# Substitutions in a nanobody directed at a bacterial DUF2442 domain-containing protein

The target is a bacterial DUF2442 domain-containing protein: MTRVSSPSPVFVKALENYRLFLRFDNQEERIFDVTPYLKDTFFASLANPVIFNTVKTNGLTVEWMGNIDICPDELYENSKPL

The starting nanobody, numbered sequentially along its chain, is: QVQLVESGGGLVRPGGSLRLSCAASGSTYSIDLYGWYRQAPGKQRELVARINIVGTTKYADSVKGRFTISRDNAKNAVYLQMNSLKPEDTAVYYCNAIIVTGSIDDYWGQGTQVTVSS

Folding the sequences together gives this model.
């Protein structure tokens, strides 16, 4: 089985309505909608704008205050290209 | 629901300048990507320039160095400054706006005519 790792984010910016703008290391720019994740208890604190706006890239994926992150494959595969 | 209204087209001599404007209304979301497209008679619509929500731009090769796209997020507007106009720039220019949520929603204006002629 041959598997290529998903691109990693090099830039992230919090947008309104629980969306993220992302630029990946393959130069793609994509929008990720966090809203579907907010119903899970692991992600529920992201509904607080103060916490949501702490998002940063860590070189593999994005993370927020409280050790909250998204699986790198989910971040890329569930985002939409611009 | 989103409405785009272009303005600023007209007739201009070769070497002249025009500035196109496009106002977006009716959206509860910021526009993620604005584009200007053009279509000359008998040709396919082509991208002229685009600008995303963080200000990254892309231009068609035929307009690089002559055209500049910009956006004003407070006014929900996008602009195209067109300098050193040539007859081959003659076309109807369309404003495009894209909003990405759970889907990709794409909106178009009605177009504004630009004519470059002696």

All structures and binding outcomes here are computational predictions, and none has been measured.

## p.Ser30Tyr, p.Gly102Leu and p.Ser103Ile

The first step combines p.Ser30Tyr in the binder's CDR1 with p.Gly102Leu and p.Ser103Ile in CDR3. Ser30 hydrogen-bonds to target Glu16, while the Gly102 backbone bonds to target Lys80, which Ser103 grazes. Introducing these substitutions is predicted to lower binding, so the starting design remains the baseline. The binder docks differently: Tyr30 has no stable partner, and Leu102 and Ile103 meet target Glu16 instead. No single substitution can be blamed.

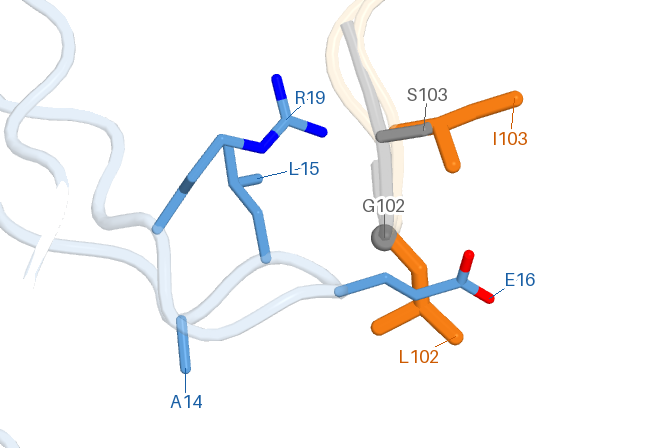
p.Gly102Leu and p.Ser103Ile (old side chains gray, new orange) near target Ala14, Leu15, Glu16 and Arg19 (blue), with the old binder superposed on the new pose. The close-ups each come from a single predicted structure, whose polar contacts are dashed; only those that persist from model to model count as bonds in the text.

## p.Ile53Gln

In CDR2, p.Ile53Gln replaces a side chain resting on target Leu15 and Phe21. For predicted binding, it is strongly detrimental. No reliable complex emerges, probably because a polar amide is poorly suited to this hydrophobic strand surface.

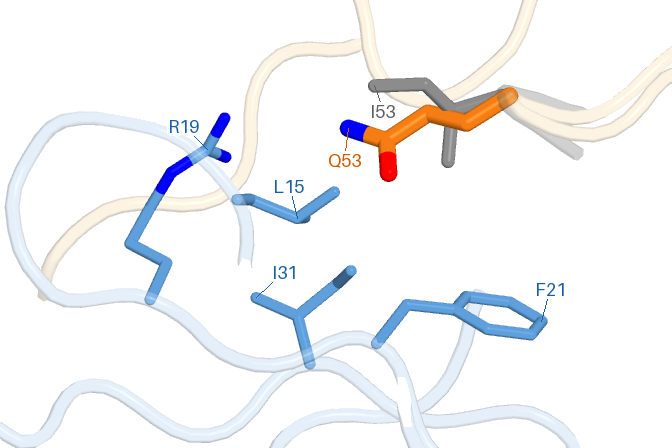
p.Ile53Gln superposed on the baseline pose, beside target Leu15, Arg19, Phe21 and Ile31.

## p.Ile104Lys

Binder Ile104 only brushes target Lys80 and Pro81. After p.Ile104Lys, the binder is expected to hold the target more tightly, and this design becomes the baseline. Lys104 hydrogen-bonds to the target's Pro81 backbone, and binder Asn52 gains packing against target Phe21. The long, flexible lysine plausibly helps by offering a donor that isoleucine lacks.

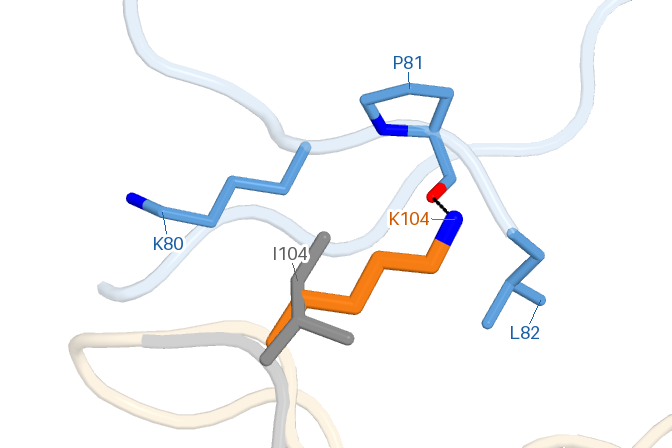
p.Ile104Lys beside target Lys80, Pro81 and Leu82.

## p.Asp32Trp, p.Thr56Trp and p.Gly102Met

Binder Asp32 forms a salt bridge with target Arg19 and touches target Ile31; Thr56 skims target Arg23 and Glu29; and Gly102 bonds to target Lys80. Introducing p.Asp32Trp, p.Thr56Trp and p.Gly102Met sharply lowers computed binding. The binder can no longer be placed with confidence. Loss of the salt bridge is a likely contributor, though this step does not isolate it.

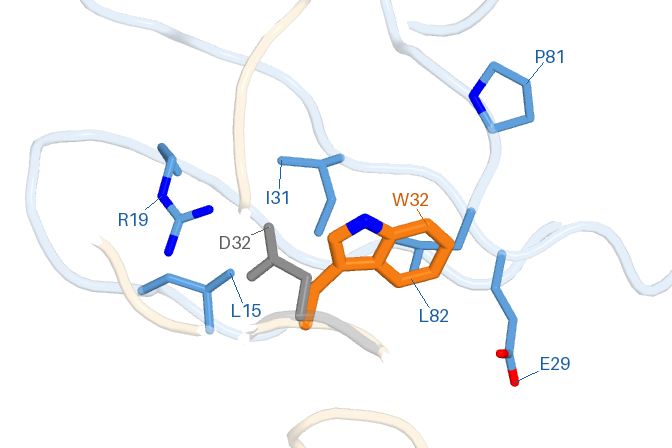
p.Asp32Trp superposed on the baseline pose, with target residues including Arg19 and Ile31.

## p.Tyr29Phe, p.Asp32Arg and p.Ile53Val

Binder Tyr29 lies against target Asn17 and Arg19, Asp32 pairs with that arginine, and Ile53 covers target Leu15 and Phe21. Together, p.Tyr29Phe, p.Asp32Arg and p.Ile53Val are highly detrimental to modelled binding. No convincing bound arrangement results. Charge reversal opposite target Arg19 probably creates repulsion, and the shorter valine may also weaken packing.

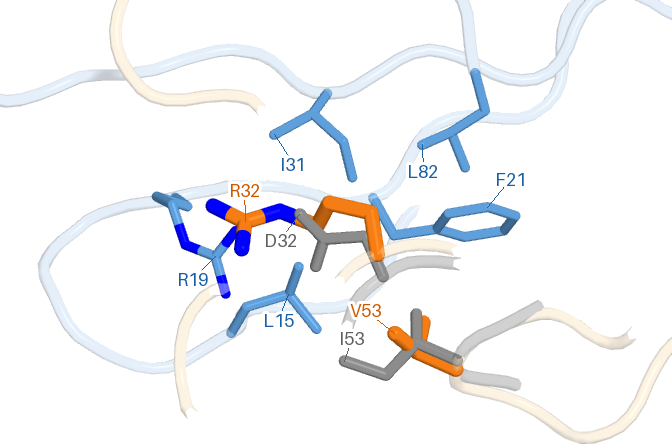
p.Asp32Arg and p.Ile53Val superposed on the baseline pose, near target Leu15, Arg19 and Phe21.

## p.Gly102Ser, p.Ser103Thr and p.Lys104Ile

Binder Gly102 and Lys104 hydrogen-bond to target Lys80 and Pro81, respectively, while Ser103 grazes that lysine. After p.Gly102Ser, p.Ser103Thr and p.Lys104Ile, the binder is predicted to hold on more loosely than the baseline. None of the new residues keeps a persistent contact. Undoing the earlier gain from Lys104 probably explains part of the decline.

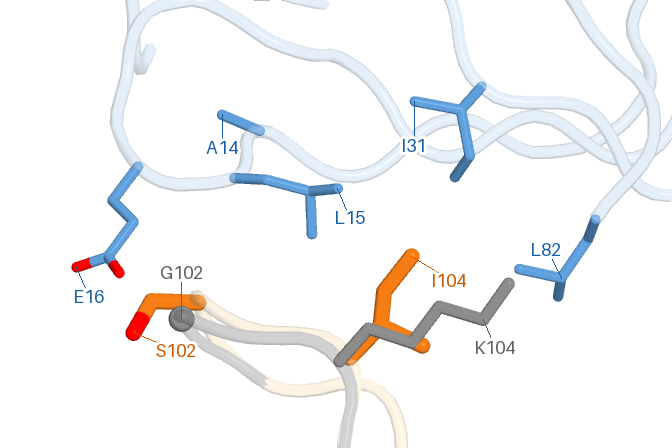
p.Lys104Ile and p.Gly102Ser with target Ala14, Leu15, Glu16, Ile31 and Leu82, the old binder superposed on the new pose.

## p.Thr56Trp

This step applies p.Thr56Trp alone, where the binder's threonine scarcely reaches target Arg23 and Glu29. Introducing it is predicted to raise binding, and it joins Lys104 in the baseline. Trp56 packs against target Phe11, Phe21 and Arg23, its broad indole apparently covering a surface too distant for threonine. The earlier setback involving this substitution therefore probably arises from its companions.

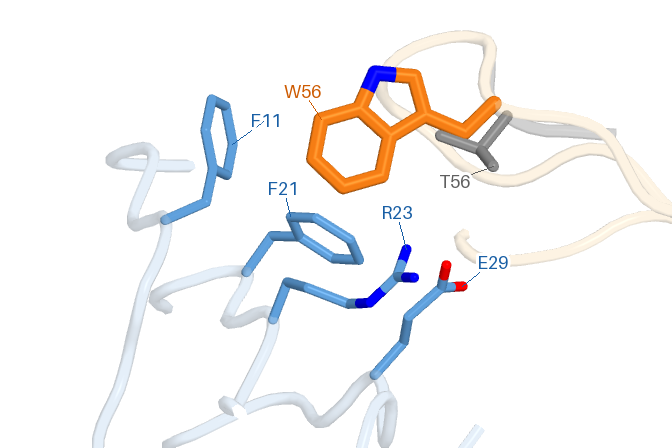
p.Thr56Trp among target Phe11, Phe21, Arg23 and Glu29.

## p.Ser103Asn

Binder Ser103 makes only glancing contact with target Lys80. For computed binding, p.Ser103Asn is essentially neutral, and it is not retained. Asparagine touches the same residue just as lightly, suggesting that neither small polar side chain contributes much.

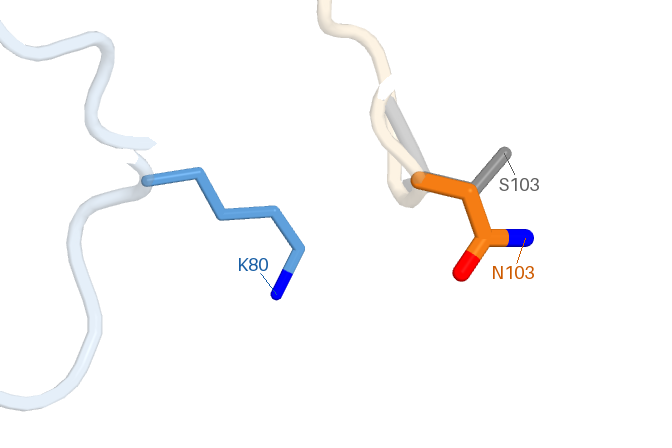
p.Ser103Asn next to target Lys80.

## p.Asp32Phe

Binder Asp32 pairs with target Arg19 and lies against target Ile31. After p.Asp32Phe, the binder is expected to hold on far more loosely than the baseline. Its placement becomes uncertain. Phenylalanine adds bulk and removes the charge, and together with the tryptophan and arginine variants it suggests that this site needs a small acidic residue.

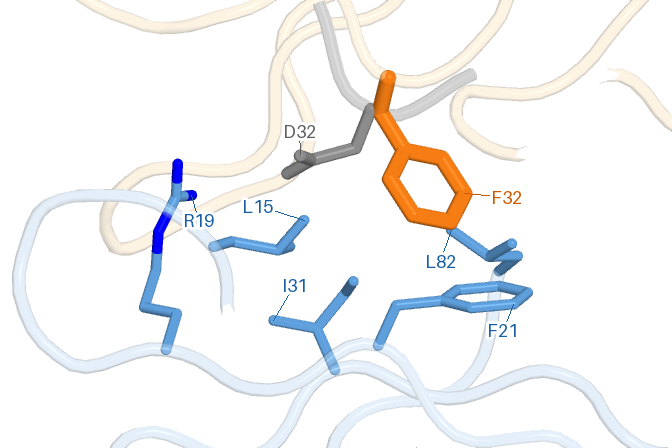
p.Asp32Phe with target Leu15, Arg19, Phe21, Ile31 and Leu82.

## p.Tyr29Phe, p.Val54Phe and p.Trp56Thr

Binder Tyr29 touches target Asn17, Val54 meets target Lys13 and Phe21, and Trp56 covers target Phe11, Phe21 and Arg23. Introducing p.Tyr29Phe, p.Val54Phe and p.Trp56Thr greatly lowers predicted binding. Both phenylalanines preserve the old contacts, and Phe54 adds target Phe11, but Thr56 merely skims target Glu29 and binder Asn52 leaves target Phe21. Removing the indole is a likely cost, although the other substitutions may contribute.

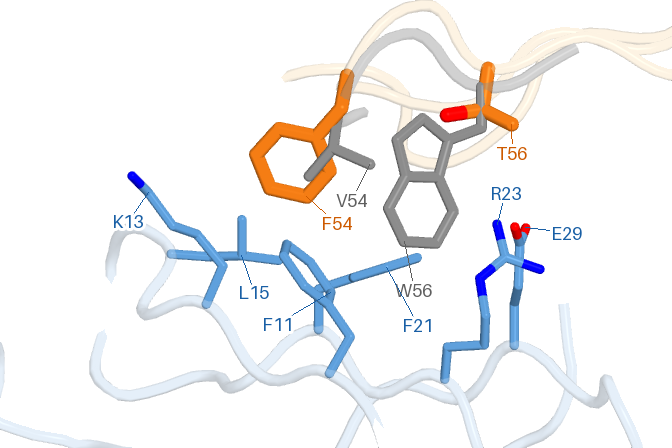
p.Val54Phe and p.Trp56Thr with target residues including Phe11, Lys13, Phe21 and Arg23.

## p.Leu33Ala, p.Arg50Gln and p.Ile98Val

Binder Leu33 and Ile98 both press against the target's terminal Leu82, whereas Arg50 has no consistent partner. The combination of p.Leu33Ala, p.Arg50Gln and p.Ile98Val is detrimental to modelled binding. Ala33 still meets that leucine, but Val98 and Gln50 hardly reach it, and contacts with target Lys13, Glu16 and Asn17 are lost elsewhere. The smaller side chains may seat the binder less well.

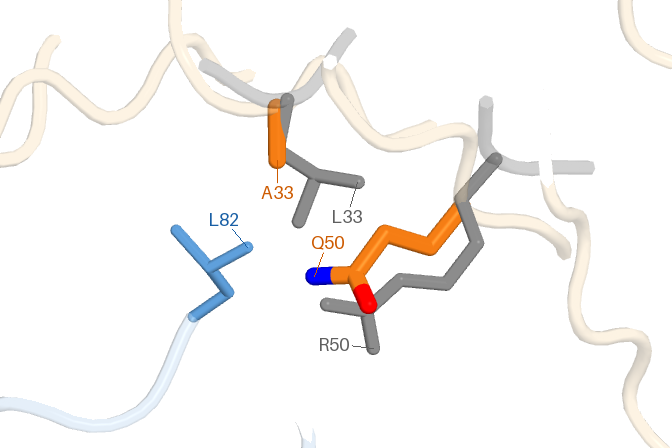
p.Leu33Ala and p.Arg50Gln around target Leu82.

## p.Arg50Leu, p.Asn52Tyr and p.Val54Glu

In CDR2, Asn52 hydrogen-bonds to target Glu29 and touches target Phe21, Val54 rests on target Lys13 and Phe21, and Arg50 lacks a stable contact. After p.Arg50Leu, p.Asn52Tyr and p.Val54Glu, the predicted hold is much looser than the baseline's. No dependable docking is found. Crowding by tyrosine and a charge beside the target's aromatic ring are plausible but inseparable causes.

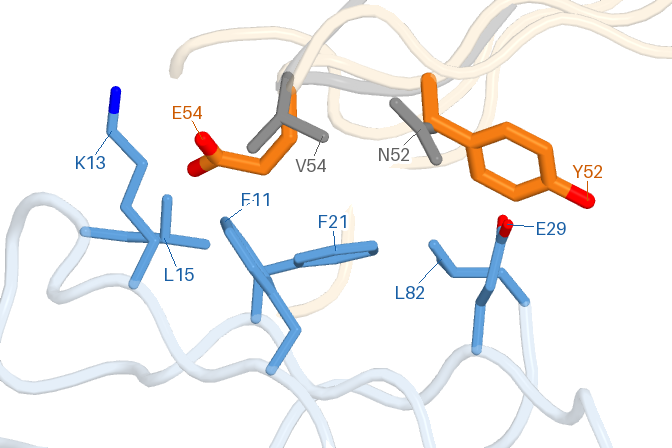
p.Asn52Tyr and p.Val54Glu superposed on the baseline pose, near target Lys13, Phe21 and Glu29.

## p.Val54Pro

Here p.Val54Pro alone alters the binder residue that meets target Lys13 and Phe21. Introducing it is expected to lower binding. Pro54 contacts target Phe11 and Phe21, but binder Ile53 shifts from target Phe21 to Lys13, and binder Gly102 loses its backbone bond. Proline's constrained backbone may reshape CDR2 and displace its neighbour.

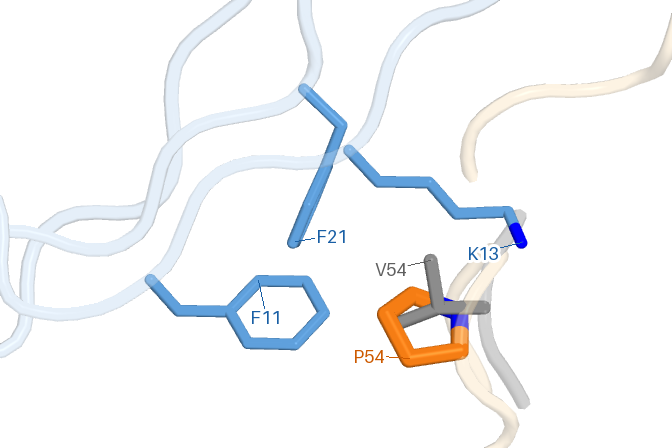
p.Val54Pro beside target Phe11, Lys13 and Phe21.

## p.Leu33Phe

Binder Leu33 sits against target Leu82. For predicted binding, p.Leu33Phe is severely detrimental. Phe33 keeps that contact and reaches target Phe21, yet the bond from binder Gly102 to target Lys80 disappears. The larger ring may wedge the surfaces apart, so additional contact need not mean a better fit.

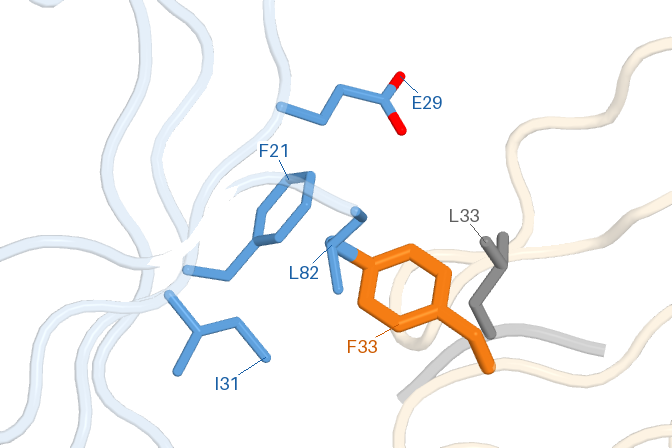
p.Leu33Phe among target Phe21, Glu29, Ile31 and Leu82.

## p.Tyr29Leu, p.Ser30Thr and p.Gly102Lys

Binder Tyr29 touches target Asn17, while Ser30 and Gly102 hydrogen-bond to target Glu16 and Lys80, respectively. After p.Tyr29Leu, p.Ser30Thr and p.Gly102Lys, the binder is predicted to hold on more tightly, and all three enter the baseline. Leu29 packs against target Glu16 and Asn17, Thr30 and Lys102 preserve the hydrogen bonds, and binder Val54 gains target Phe11. Closer packing around conserved bonds may explain the gain, which belongs to the set as a whole.

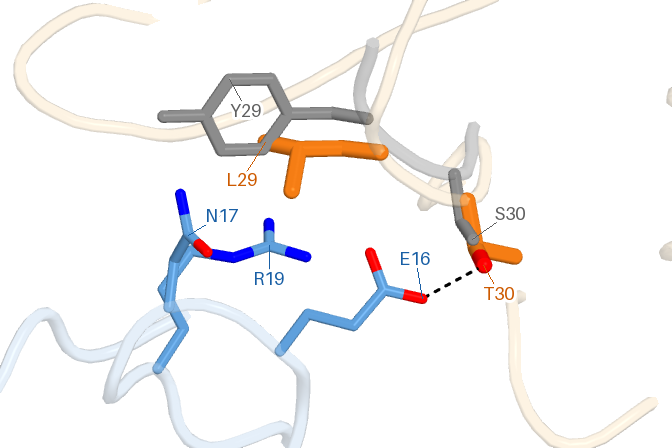
p.Tyr29Leu and p.Ser30Thr beside target Glu16, Asn17 and Arg19.

## p.Ile53Phe

The substitution p.Ile53Phe enlarges the binder side chain lying on target Leu15 and Phe21. Introducing it markedly lowers computed binding. Phe53 touches target Lys13 and Leu15 but loses Phe21, and a new salt bridge from binder Arg50 to target Glu29 does not compensate. Considered alongside glutamine, this suggests that the site selects for shape as well as hydrophobicity.

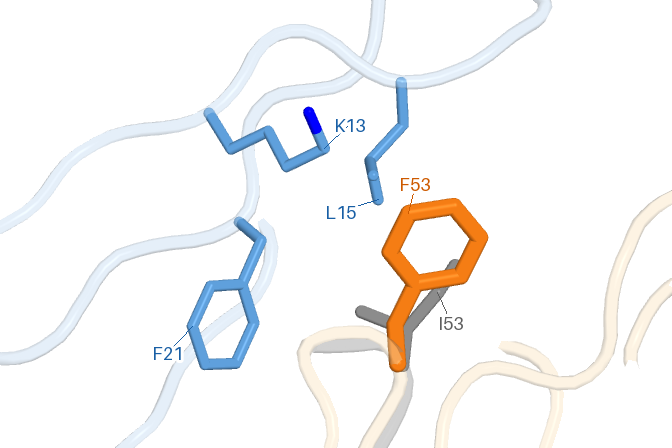
p.Ile53Phe with target Lys13, Leu15 and Phe21.

## p.Lys104Asn

Binder Lys104 donates a hydrogen bond to the target's Pro81 backbone. For modelled binding, p.Lys104Asn is detrimental. Asn104 only brushes target Lys80, and binder Val54 loses target Phe11, although binder Arg50 pairs with target Glu29. Asparagine is also a donor, but it is probably too short to reach the carbonyl.

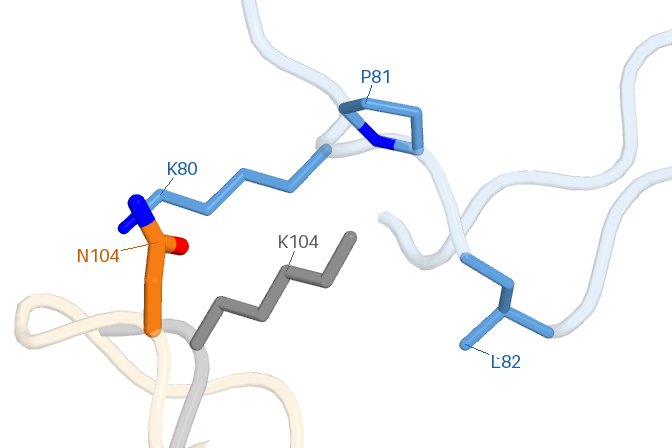
p.Lys104Asn near target Lys80, Pro81 and Leu82.

## p.Lys102Arg

Binder Lys102 bonds to target Lys80 through its own backbone. After p.Lys102Arg, the binder is expected to hold on about as tightly as the baseline, which keeps lysine. Arg102 makes the same bond, consistent with a main-chain interaction that accommodates either long, basic side chain.

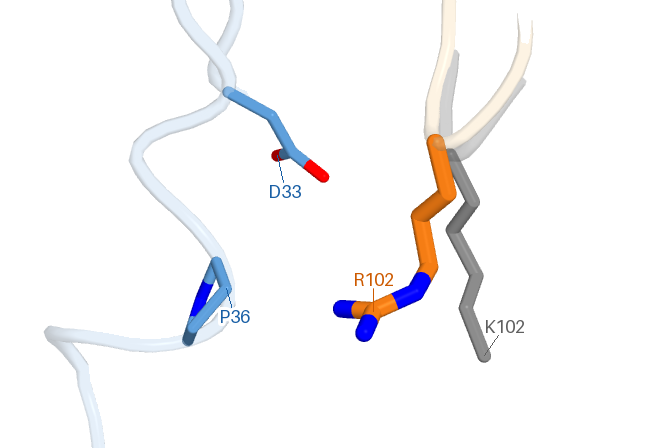
p.Lys102Arg with target Asp33 and Pro36.

## p.Val100Trp

Binder Val100 nestles against target Ile31 and Lys80, and its backbone bonds to target Arg19. Introducing p.Val100Trp is predicted to lower binding greatly. Trp100 retains these contacts and adds packing and a hydrogen bond at target Pro81, while binder Arg50 pairs with target Glu29. However, binder Lys102 and Lys104 both lose their hydrogen bonds, suggesting that the indole pushes the rest of CDR3 away.

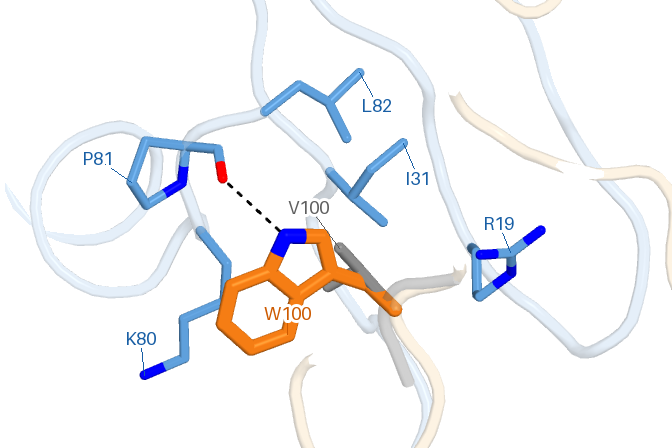
p.Val100Trp among target Arg19, Ile31, Lys80, Pro81 and Leu82.

## The design with p.Tyr29Leu, p.Ser30Thr, p.Thr56Trp, p.Gly102Lys and p.Ile104Lys

The best design carries these five substitutions, has a confidently modelled interface and is predicted to bind far better than the starting nanobody.

Its sequence is: QVQLVESGGGLVRPGGSLRLSCAASGSTLTIDLYGWYRQAPGKQRELVARINIVGWTKYADSVKGRFTISRDNAKNAVYLQMNSLKPEDTAVYYCNAIIVTKSKDDYWGQGTQVTVSS

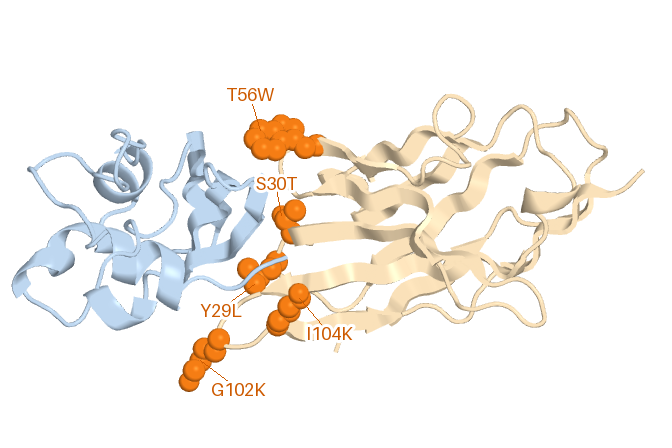
The final complex, with the target pale blue, the binder pale orange and the side chains that differ from the start as orange spheres.

In CDR1, the predictions favor Asp32 opposite target Arg19, a small hydroxyl residue at position 30 for target Glu16, and a medium-sized Leu33 against target Leu82. Leu29 is supported only in combination with Thr30 and Lys102.

In CDR2, they favor hydrophobic cover for the target's strands: Ile53 on target Leu15 and Phe21, Val54 alongside, and the large aromatic Trp56 over target Phe11, Phe21 and Arg23. Binder Asn52 supplies a polar partner for target Glu29.

In CDR3, they favor a compact Val100, an intact backbone bond from position 102 to target Lys80, with lysine and arginine similarly acceptable, and a long donor, Lys104, for the backbone of target Pro81.

The predictions disfavor replacing the binder's acid at 32, placing glutamine at 53 or proline at 54, and adding aromatic bulk at 33, 53 or 100, where new contacts come at the expense of existing ones.